# Mutating a Minibinder Against a Bacterial Acetyltransferase

The target was an acetyltransferase (isoleucine patch superfamily) from Alphaproteobacteria.

Target sequence: MSTTTTSPAAAPLAEAPERKAAGGARARRHRPHRKGPLRRLVMHLRNGIVWSRCWVYRRILRMDLHPSVRFSLKTRLDFTNPRGVHIGADTYLAFGAVVLSHDMSRLIHCDTRIGRNCFVGANAIVMPGVTIGDQVIVGSGAVVTADVPSHSIVAGNPAKVVKSGIRTRAFGILLDEYEQAVAAAAAERGAA

Starting minibinder: EEEEELDLEEADYYFENFPPEQKARIFEEAYGRPFKPSDGMDQYYLFEALLEYLRRLREAYARR

Predicted structure:
Amino acid sequence: MSTTTTSPAAAPLAEAPERKAAGGARARRHRPHRKGPLRRLVMHLRNGIVWSRCWVYRRILRMDLHPSVRFSLKTRLDFTNPRGVHIGADTYLAFGAVVLSHDMSRLIHCDTRIGRNCFVGANAIVMPGVTIGDQVIVGSGAVVTADVPSHSIVAGNPAKVVKSGIRTRAFGILLDEYEQAVAAAAAERGAA
Amino acid sequence: EEEEELDLEEADYYFENFPPEQKARIFEEAYGRPFKPSDGMDQYYLFEALLEYLRRLREAYARR
């Protein structure tokens, strides 16, 4: 039903919203709220369930998941060909995201790969056999039908690269300018 | 570490389950412009805003 939408013609694609500076607006609208002990307990239990699911997927289904991978309770990884699912360290997959590693039309098992430090947005679909590099942000609702280079943001259906040259930390969180400078300096020092 | 993992888990829960009005409010407070829920990139930026909101709550709680 949905057509290929929003092909940004010549518009600047990479304008991330600027965070408001700490200050008056934050003070007026952003009052800290105490967390209760029951809420913390519920989050601990939920976190334990997520860790247990990851362990089952890795050990029982033999999915190639780094132990630091995080995914929502409603993320769907391919149970038909679980060995074809490969996800690197510190990548997060949001609710409704789907990672496929089998091609139903040919009954062929594929290797679908997602690198480290990625964010796979809500309800995104990663098609069978796709390789997504490191430090990639997949926008919510994107349908990834082709390989995605590292350091990219992709969005849309079919997903297209809307920005390159990004740097992220764990779970695909974009680095700010200062953090990127520090990361670049550390990378230039090499394997030291 | 464990606290950061709990913030991630809570952000994941809110990313899925907060009412649309709450999500828009958090986004607008963080970035000063209206939230466009149909924009998959605004959804990503919302997730960042949720993490920051929860970090601030955790820090405020720790001061008590």

All structures and effects on binding described here were computed predictions, not measurements.

## Round 1: L8V+L51Y

In the starting binder, Leu8 on helix 1 rested against target Arg70 and Phe171, and Leu51 on helix 3 against target Ile173. The L8V+L51Y variant's predicted affinity for the target decreased sharply.

Val8 touched target Tyr92 and Phe171, and Tyr51 stayed on Ile173. Elsewhere, binder Phe15 lost target Ala94 and Phe119. That loosened hydrophobic packing may have mattered, but neither mutation could be blamed individually.

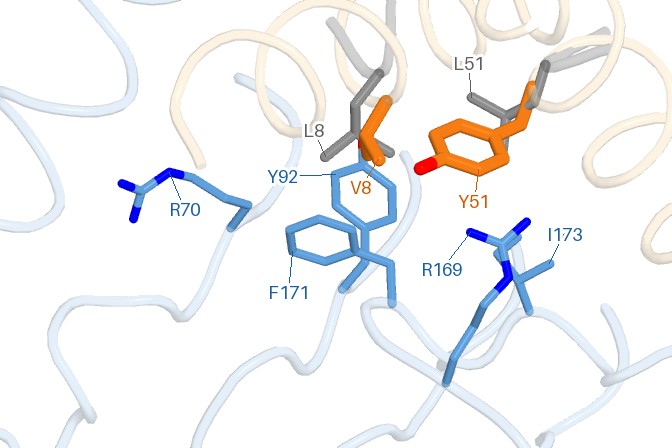
L8V+L51Y near target Arg70, Tyr92, Phe171 and Ile173, with old side chains gray, new ones orange and target residues blue. Only one of the repeated predictions is pictured each time, with dashes for its possible hydrogen bonds; the text counts only contacts that most of the models share.

## Round 2: D12E+Y45R

Binder Asp12, on helix 1, formed a salt bridge with target Arg46, touched Ser72 and hydrogen-bonded to Tyr92. Binder Tyr45, on helix 3, lay against target Ala16 and Pro17. Where D12E+Y45R was made, modelled affinity plunged.

The binder could not be placed reliably, leaving no contacts to interpret. Glutamate's extra carbon may have spoiled a closely fitted polar site.

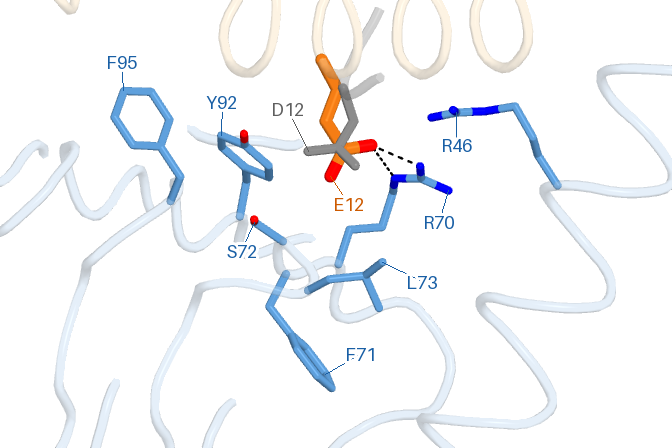
D12E beside target Arg46, Ser72 and Tyr92.

## Round 3: E16W+Y45F

On helix 1, binder Glu16 paired with target Lys74 and touched Phe95, while binder Tyr45 met target Ala16 and Pro17. All told, the E16W+Y45F variant was predicted to bind far more weakly.

No trustworthy arrangement of the complex emerged. Tryptophan cannot form a salt bridge, which offered one possible cause, although Tyr45 lost its hydroxyl at the same time.

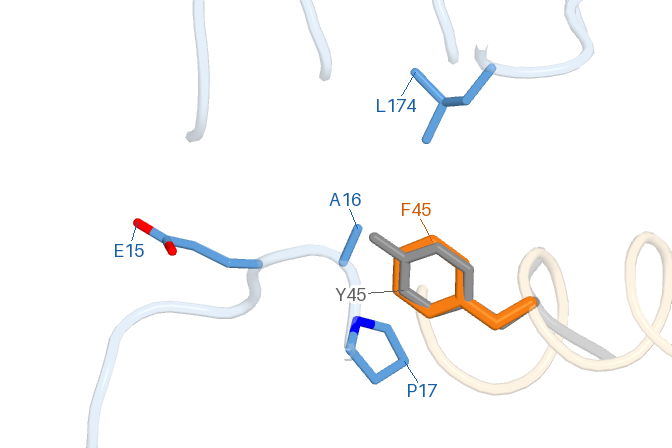
Y45F near target Ala16, Pro17 and Leu174.

## Round 4: R25D+M41Y

Binder Arg25, on helix 2, had no lasting target contact, whereas Met41, on helix 3, leaned on target Ile153. With R25D+M41Y, expected affinity diminished greatly versus the current lead, still the starting design.

Tyr41 kept Ile153 and reached target Leu13 and Val162, while Asp25 stayed off the interface. The rigid ring may have fitted poorly despite its added contacts, or the charge reversal may have unsettled the binder.

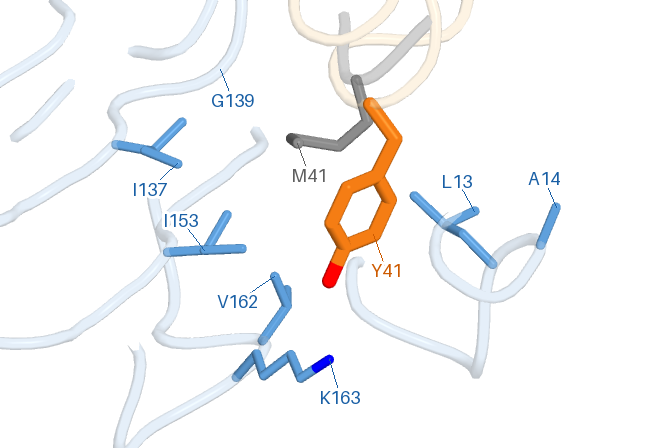
M41Y among target Leu13, Ile153 and Val162.

## Round 5: G40S+E48K+Y61E

All three positions lay on binder helix 3. Gly40 shared a backbone hydrogen bond with target Ser140. Glu48 paired with target Arg19, touched Ile173 and hydrogen-bonded to the Leu174 backbone. Tyr61 rested on target Arg34 and Lys35. The variant's predicted affinity increased, and it became the current lead.

The binder shifted, with Ser40 against target Gly139 and Ser140, Lys48 against Ile173, and Glu61 against Lys35. An acid plausibly suited that last, basic stretch of the target, but the gain belonged to the trio.

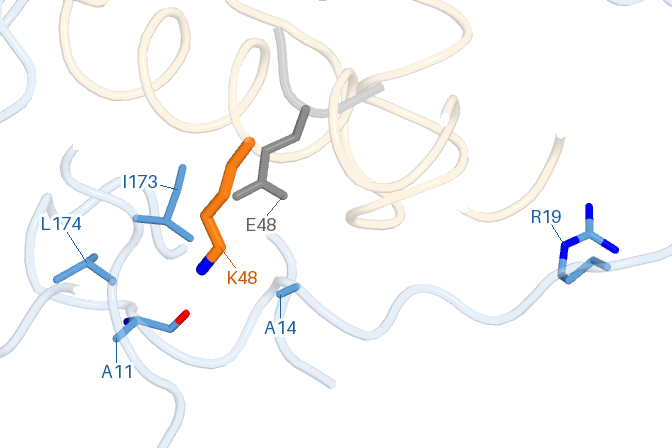
E48K near target Arg19, Ile173 and Leu174.

## Round 6: Y44F+E61S

Binder Tyr44, on helix 3, nestled against target Phe119, Ile137 and Leu174, hydrogen-bonding to the backbone of Gly172 and Leu174. Binder Glu61 touched target Lys35. Where Y44F+E61S was made, computed affinity fell steeply.

In a shifted complex, Phe44 kept the hydrophobic contacts without the hydrogen bonds, and Ser61 let go of the target. The missing hydroxyl was a likely cause, though removing the acid could have contributed.

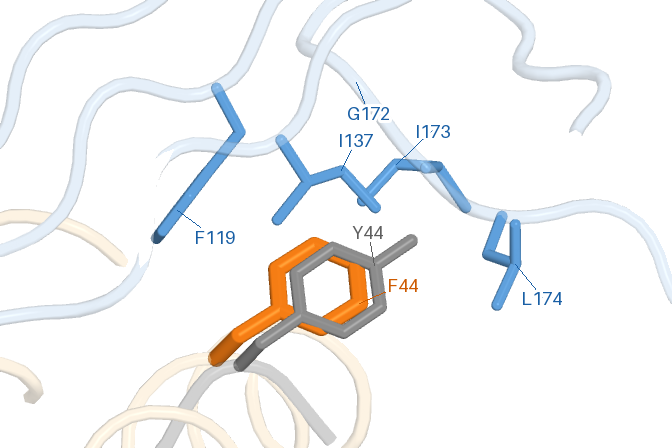
Y44F against target Phe119, Ile137, Gly172 and Leu174.

## Round 7: D12E+Y31H+Y45F

Binder Asp12 still engaged target Arg46, Ser72 and Tyr92. Binder Tyr31, on helix 2, only grazed target Ala14 and Ala16, and Tyr45 brushed the target's N-terminal stretch and Leu174. All told, the variant was predicted to bind more weakly.

The binder moved. Glu12 paired with target Arg70 instead of Arg46 and lost the Tyr92 hydrogen bond, suggesting that the acid's length mattered. His31 found no stable partner, and Phe45 met target Glu179, Val182 and Ala183.

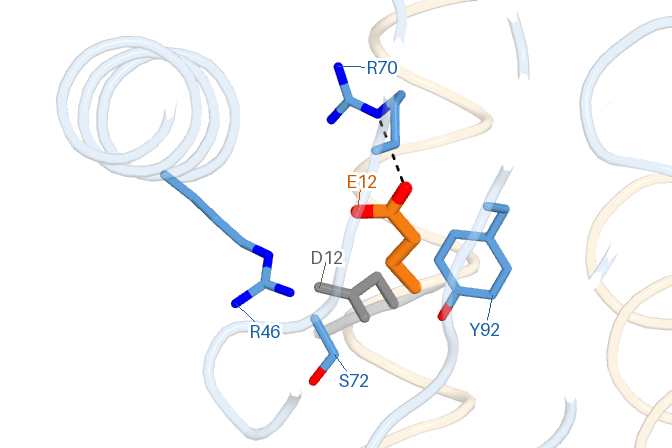
D12E among target Arg46, Arg70, Ser72 and Tyr92.

## Round 8: E9M+L51Y

Binder Glu9, on helix 1, formed a salt bridge with target Arg46 and touched Asn47, while binder Leu51 sat on target Ile173. With E9M+L51Y, predicted affinity improved over the current lead, and both mutations were carried forward.

As the binder resettled, Met9 lay against target Asn47, Val50 and Arg70, and Tyr51 kept Ile173. Binder Glu52 gained a salt bridge to target Arg169. Flexible, nonpolar methionine may have suited the valine and the arginine's carbon chain, although its effect was not isolated.

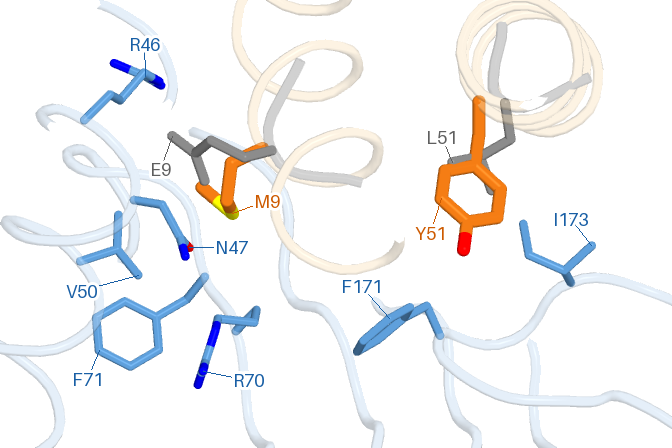
E9M+L51Y near target Asn47, Val50, Arg70 and Ile173.

## Round 9: Y13M+E52H+L54G

Binder Tyr13, on helix 1, lay against target Arg46. On helix 3, Glu52 paired with target Arg169 and Leu54 skimmed target Pro32. The variant's modelled affinity decreased.

In the altered arrangement, Met13 touched target Met43 and Arg46, His52 only brushed Arg169, and Gly54 had no lasting contact. Glycine tends to destabilize helices, so the cost may have come partly from the binder's own fold.

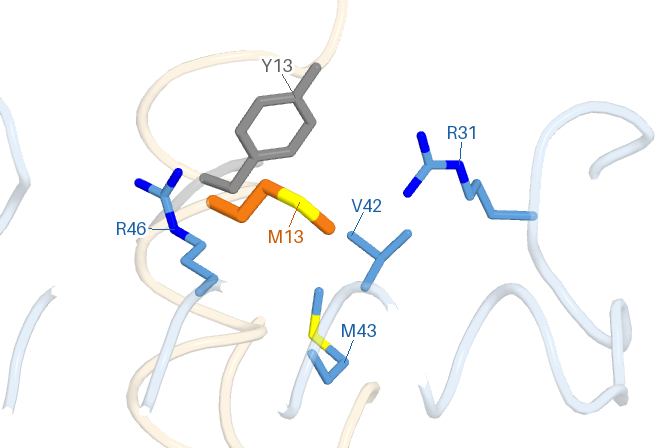
Y13M beside target Met43 and Arg46.

## Round 10: M9Y+E29N+L57E

Binder Met9 contacted target Asn47, Val50 and Arg70. Glu29, on helix 2, touched target His30, and Leu57, on helix 3, touched target Arg34. Where M9Y+E29N+L57E was made, expected affinity dropped sharply.

Tyr9 kept methionine's partners and added hydrogen bonds to target Arg46 and Arg70. However, Asn29 disengaged and Glu57 only grazed target Arg31 and Arg34. Weaker packing along that loop may have outweighed the new bonds.

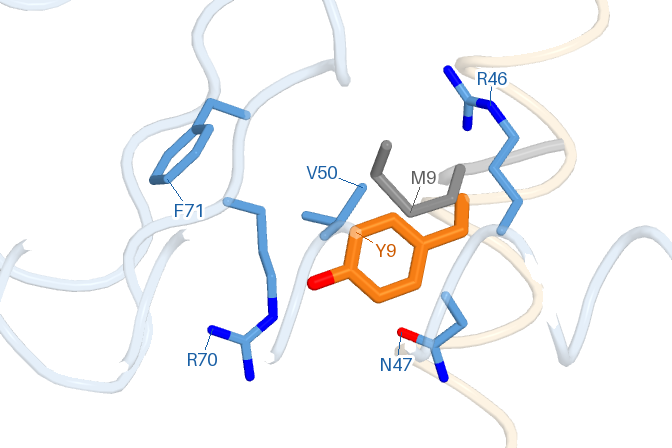
M9Y among target Arg46, Asn47, Val50 and Arg70.

## Round 11: Y13F+Y44W

Binder Tyr13 rested on target Arg46, while Tyr44 met target Phe119 and Ile137 and bonded to the backbone of Gly172 and Leu174. All told, the Y13F+Y44W variant was predicted to bind much more weakly.

Its position on the target was too uncertain to read. Tryptophan may have been too bulky for the Tyr44 site and unable to reproduce its hydrogen bonds, though Y13F could not be cleared.

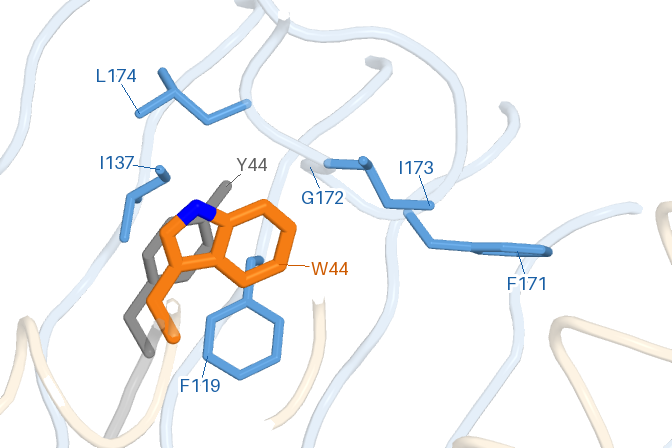
Y44W near target Phe119, Ile137, Gly172 and Leu174.

## Round 12: E5Y+Y31V

Binder Glu5, on helix 1, formed a salt bridge with target Arg70, and binder Tyr31 had no consistent partner. With E5Y+Y31V, computed affinity stayed about level with the current lead, which was kept.

The binder shifted, and Tyr5 lay on target Ser68, Arg70 and Phe171 and hydrogen-bonded to Asp90. Val31 remained unengaged. The new packing may have offset the salt bridges lost from binder positions 5 and 52.

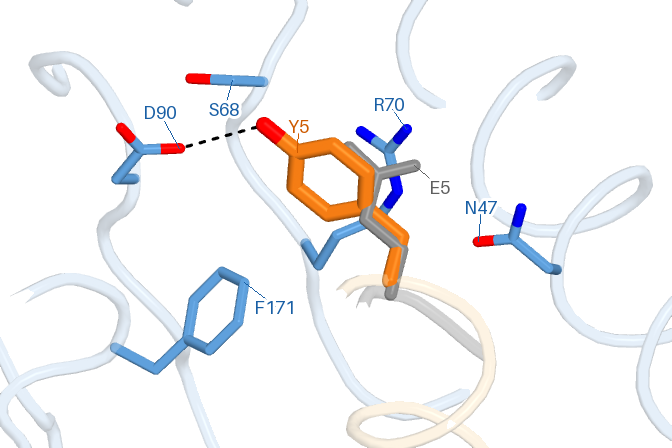
E5Y beside target Ser68, Arg70, Asp90 and Phe171.

## Round 13: Y53Q+L54F

On binder helix 3, Tyr53 leaned on target Arg31 and Pro32, and Leu54 lightly touched Pro32. The variant's predicted affinity was roughly maintained, and neither mutation was adopted.

Gln53 only brushed target Arg31, as Phe54 did Lys35. Elsewhere, binder Phe15 regained target Phe119, while binder Glu52 lost its salt bridge. Either the changes balanced out or these positions contributed little.

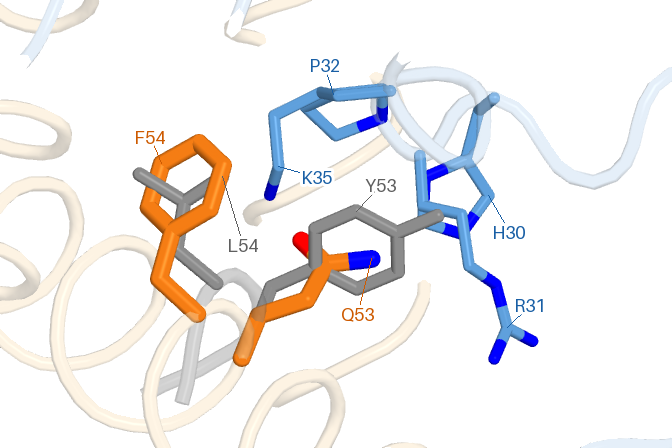
Y53Q+L54F along target Arg31, Pro32 and Lys35.

## Round 14: F15D+I26R

Binder Phe15, on helix 1, covered target Ala94, Phe95 and Ala122. Ile26, on helix 2, just reached target His30. Where F15D+I26R was made, modelled affinity tumbled.

The binder moved, and Asp15 retained only Phe95, while Arg26 still grazed His30. The likeliest cause was swapping an aromatic ring for a small, charged group that favors water over a hydrophobic patch.

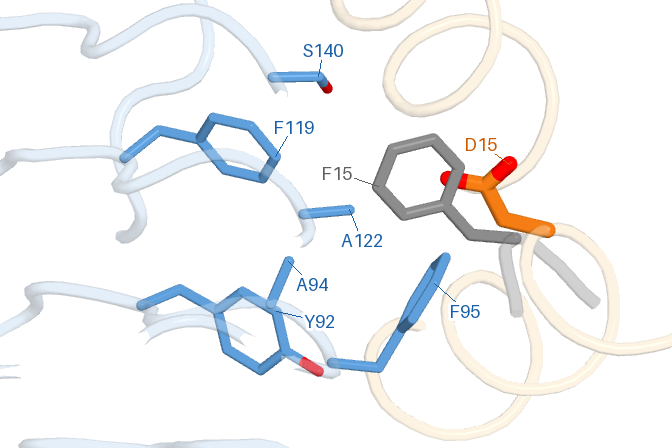
F15D facing target Ala94, Phe95 and Ala122.

## Round 15: E1G+L6E

Glu1, at the binder's N-terminus, had no persistent target contact. Leu6, on helix 1, touched target His44 and Asn47. All told, the E1G+L6E variant was predicted to bind more strongly, and it became the current lead.

Gly1 stayed free and Glu6 merely brushed Asn47, so the direct contacts did not explain the gain. Binder Arg55 no longer sat close to target Arg169, which may have eased repulsion.

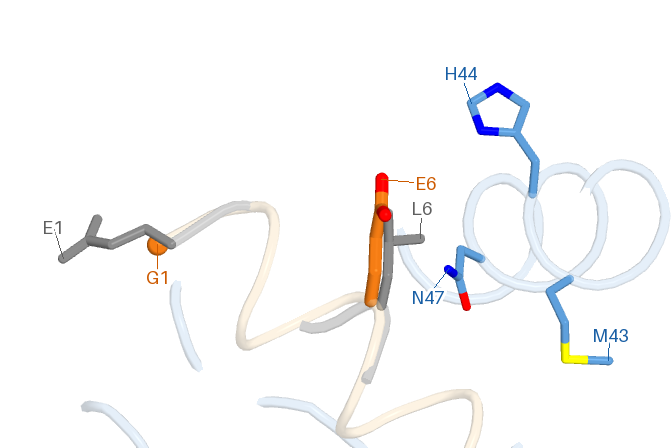
E1G+L6E with target Met43, His44 and Asn47.

## Round 16: L8V+Q22A+Y45L

Binder Leu8 contacted target Arg70, Tyr92 and Phe171, while Gln22, on helix 2, had no regular partner. Binder Tyr45 touched target Ala16, Pro17 and Leu174 and hydrogen-bonded to the Ala16 backbone. With L8V+Q22A+Y45L, expected affinity was about retained, and the current lead stood.

Val8 kept leucine's partners, Ala22 stayed unengaged, and Leu45 moved onto target Ala183 as the binder shifted. Tyr45's contacts therefore seemed replaceable in this setting.

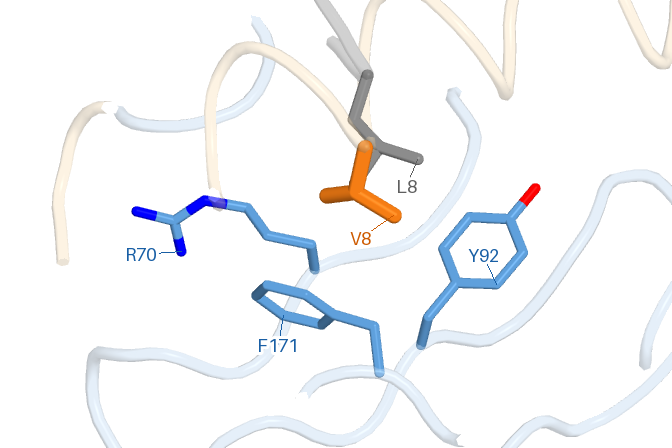
L8V against target Arg70, Tyr92 and Phe171.

## Round 17: L8V+Q22A

This pair left binder Tyr45 intact, changing only the unengaged Gln22 and Leu8, which lay on target Arg70, Tyr92 and Phe171. The variant's predicted affinity was essentially maintained, so the current lead remained.

Val8 again held the same partners, and Ala22 touched target His30. The similar outcome with and without Y45L suggested that leucine at position 45 cost little.

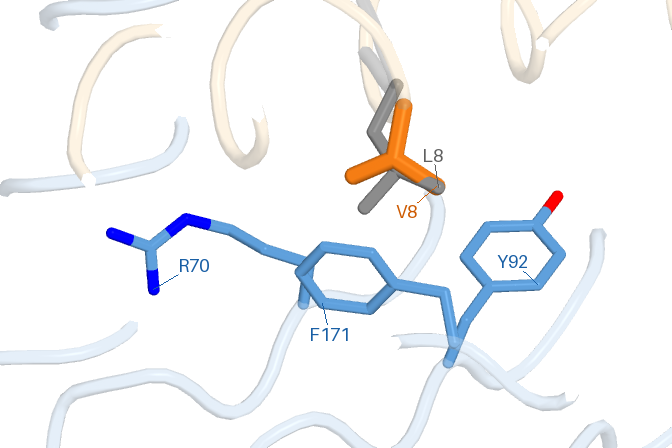
L8V beside target Arg70, Tyr92 and Phe171.

## Round 18: M41I+R55E

On binder helix 3, Met41 rested on target Ile153, and Arg55 had no stable contact. Where M41I+R55E was made, computed affinity was largely preserved, and the pair was not carried forward.

In a shifted complex, Ile41 only skimmed target Ile153 and Ala155, while Glu55 formed a salt bridge with target Arg169. Better charge pairing may have compensated for looser packing.

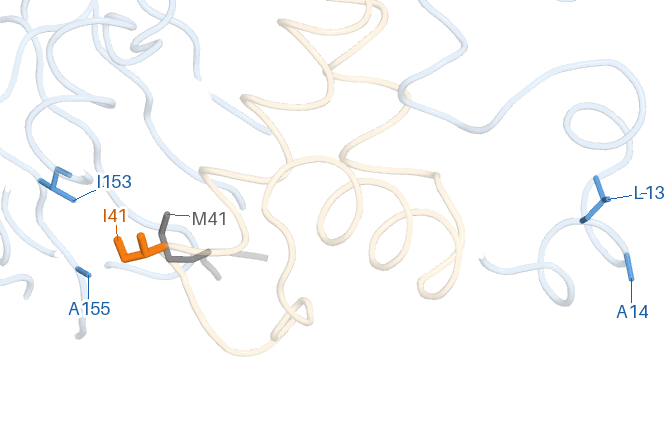
M41I near target Ile153 and Ala155.

## The best design

The lead from round 15 finished best, with predicted binding far better than the starting design's. It carried E1G+L6E+E9M+G40S+E48K+L51Y+Y61E, and its interface was modelled with confidence.

Final sequence: GEEEEEDLMEADYYFENFPPEQKARIFEEAYGRPFKPSDSMDQYYLFKALYEYLRRLREAEARR

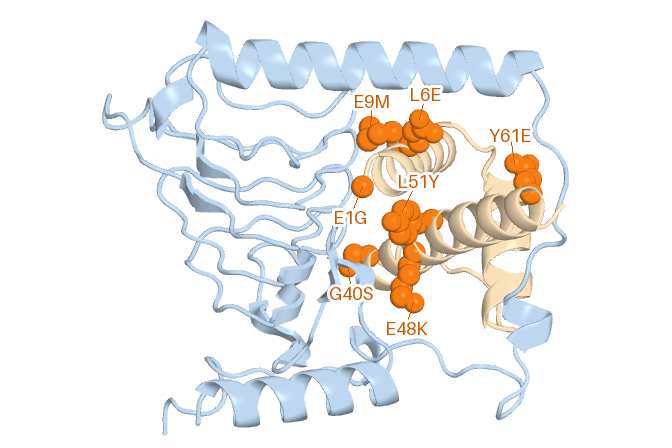
The whole final complex, with the target pale blue, the binder pale orange and side chains that differ from the start as orange spheres.

## What this target wants from a binder

On binder helix 1, the predictions favored a short acid at position 12 for target Arg46 and Tyr92, an aromatic ring at 15 for the patch around Phe95, and an acid at 16 for Lys74. Nonpolar side chains fitted nearby, with methionine at 9 and, in the final background, leucine or valine at 8.

On helix 3, they favored tyrosine at 44, combining hydrophobic packing with hydrogen bonds to the target backbone. Binder Ser40, Met41, Lys48 and Tyr51 supplied the surrounding contacts, while Leu57 and Glu61 met the target's basic loop around Lys35.

Changes to avoid, judging by the variants predicted to bind worse, included lengthening binder Asp12, putting a charge at 15, replacing Glu16 or Tyr44, and placing glycine at 54. Because mutations came in groups, these single-position preferences remained inferences. Extra contacts alone were a poor guide, as two of the improved variants gave up an existing salt bridge.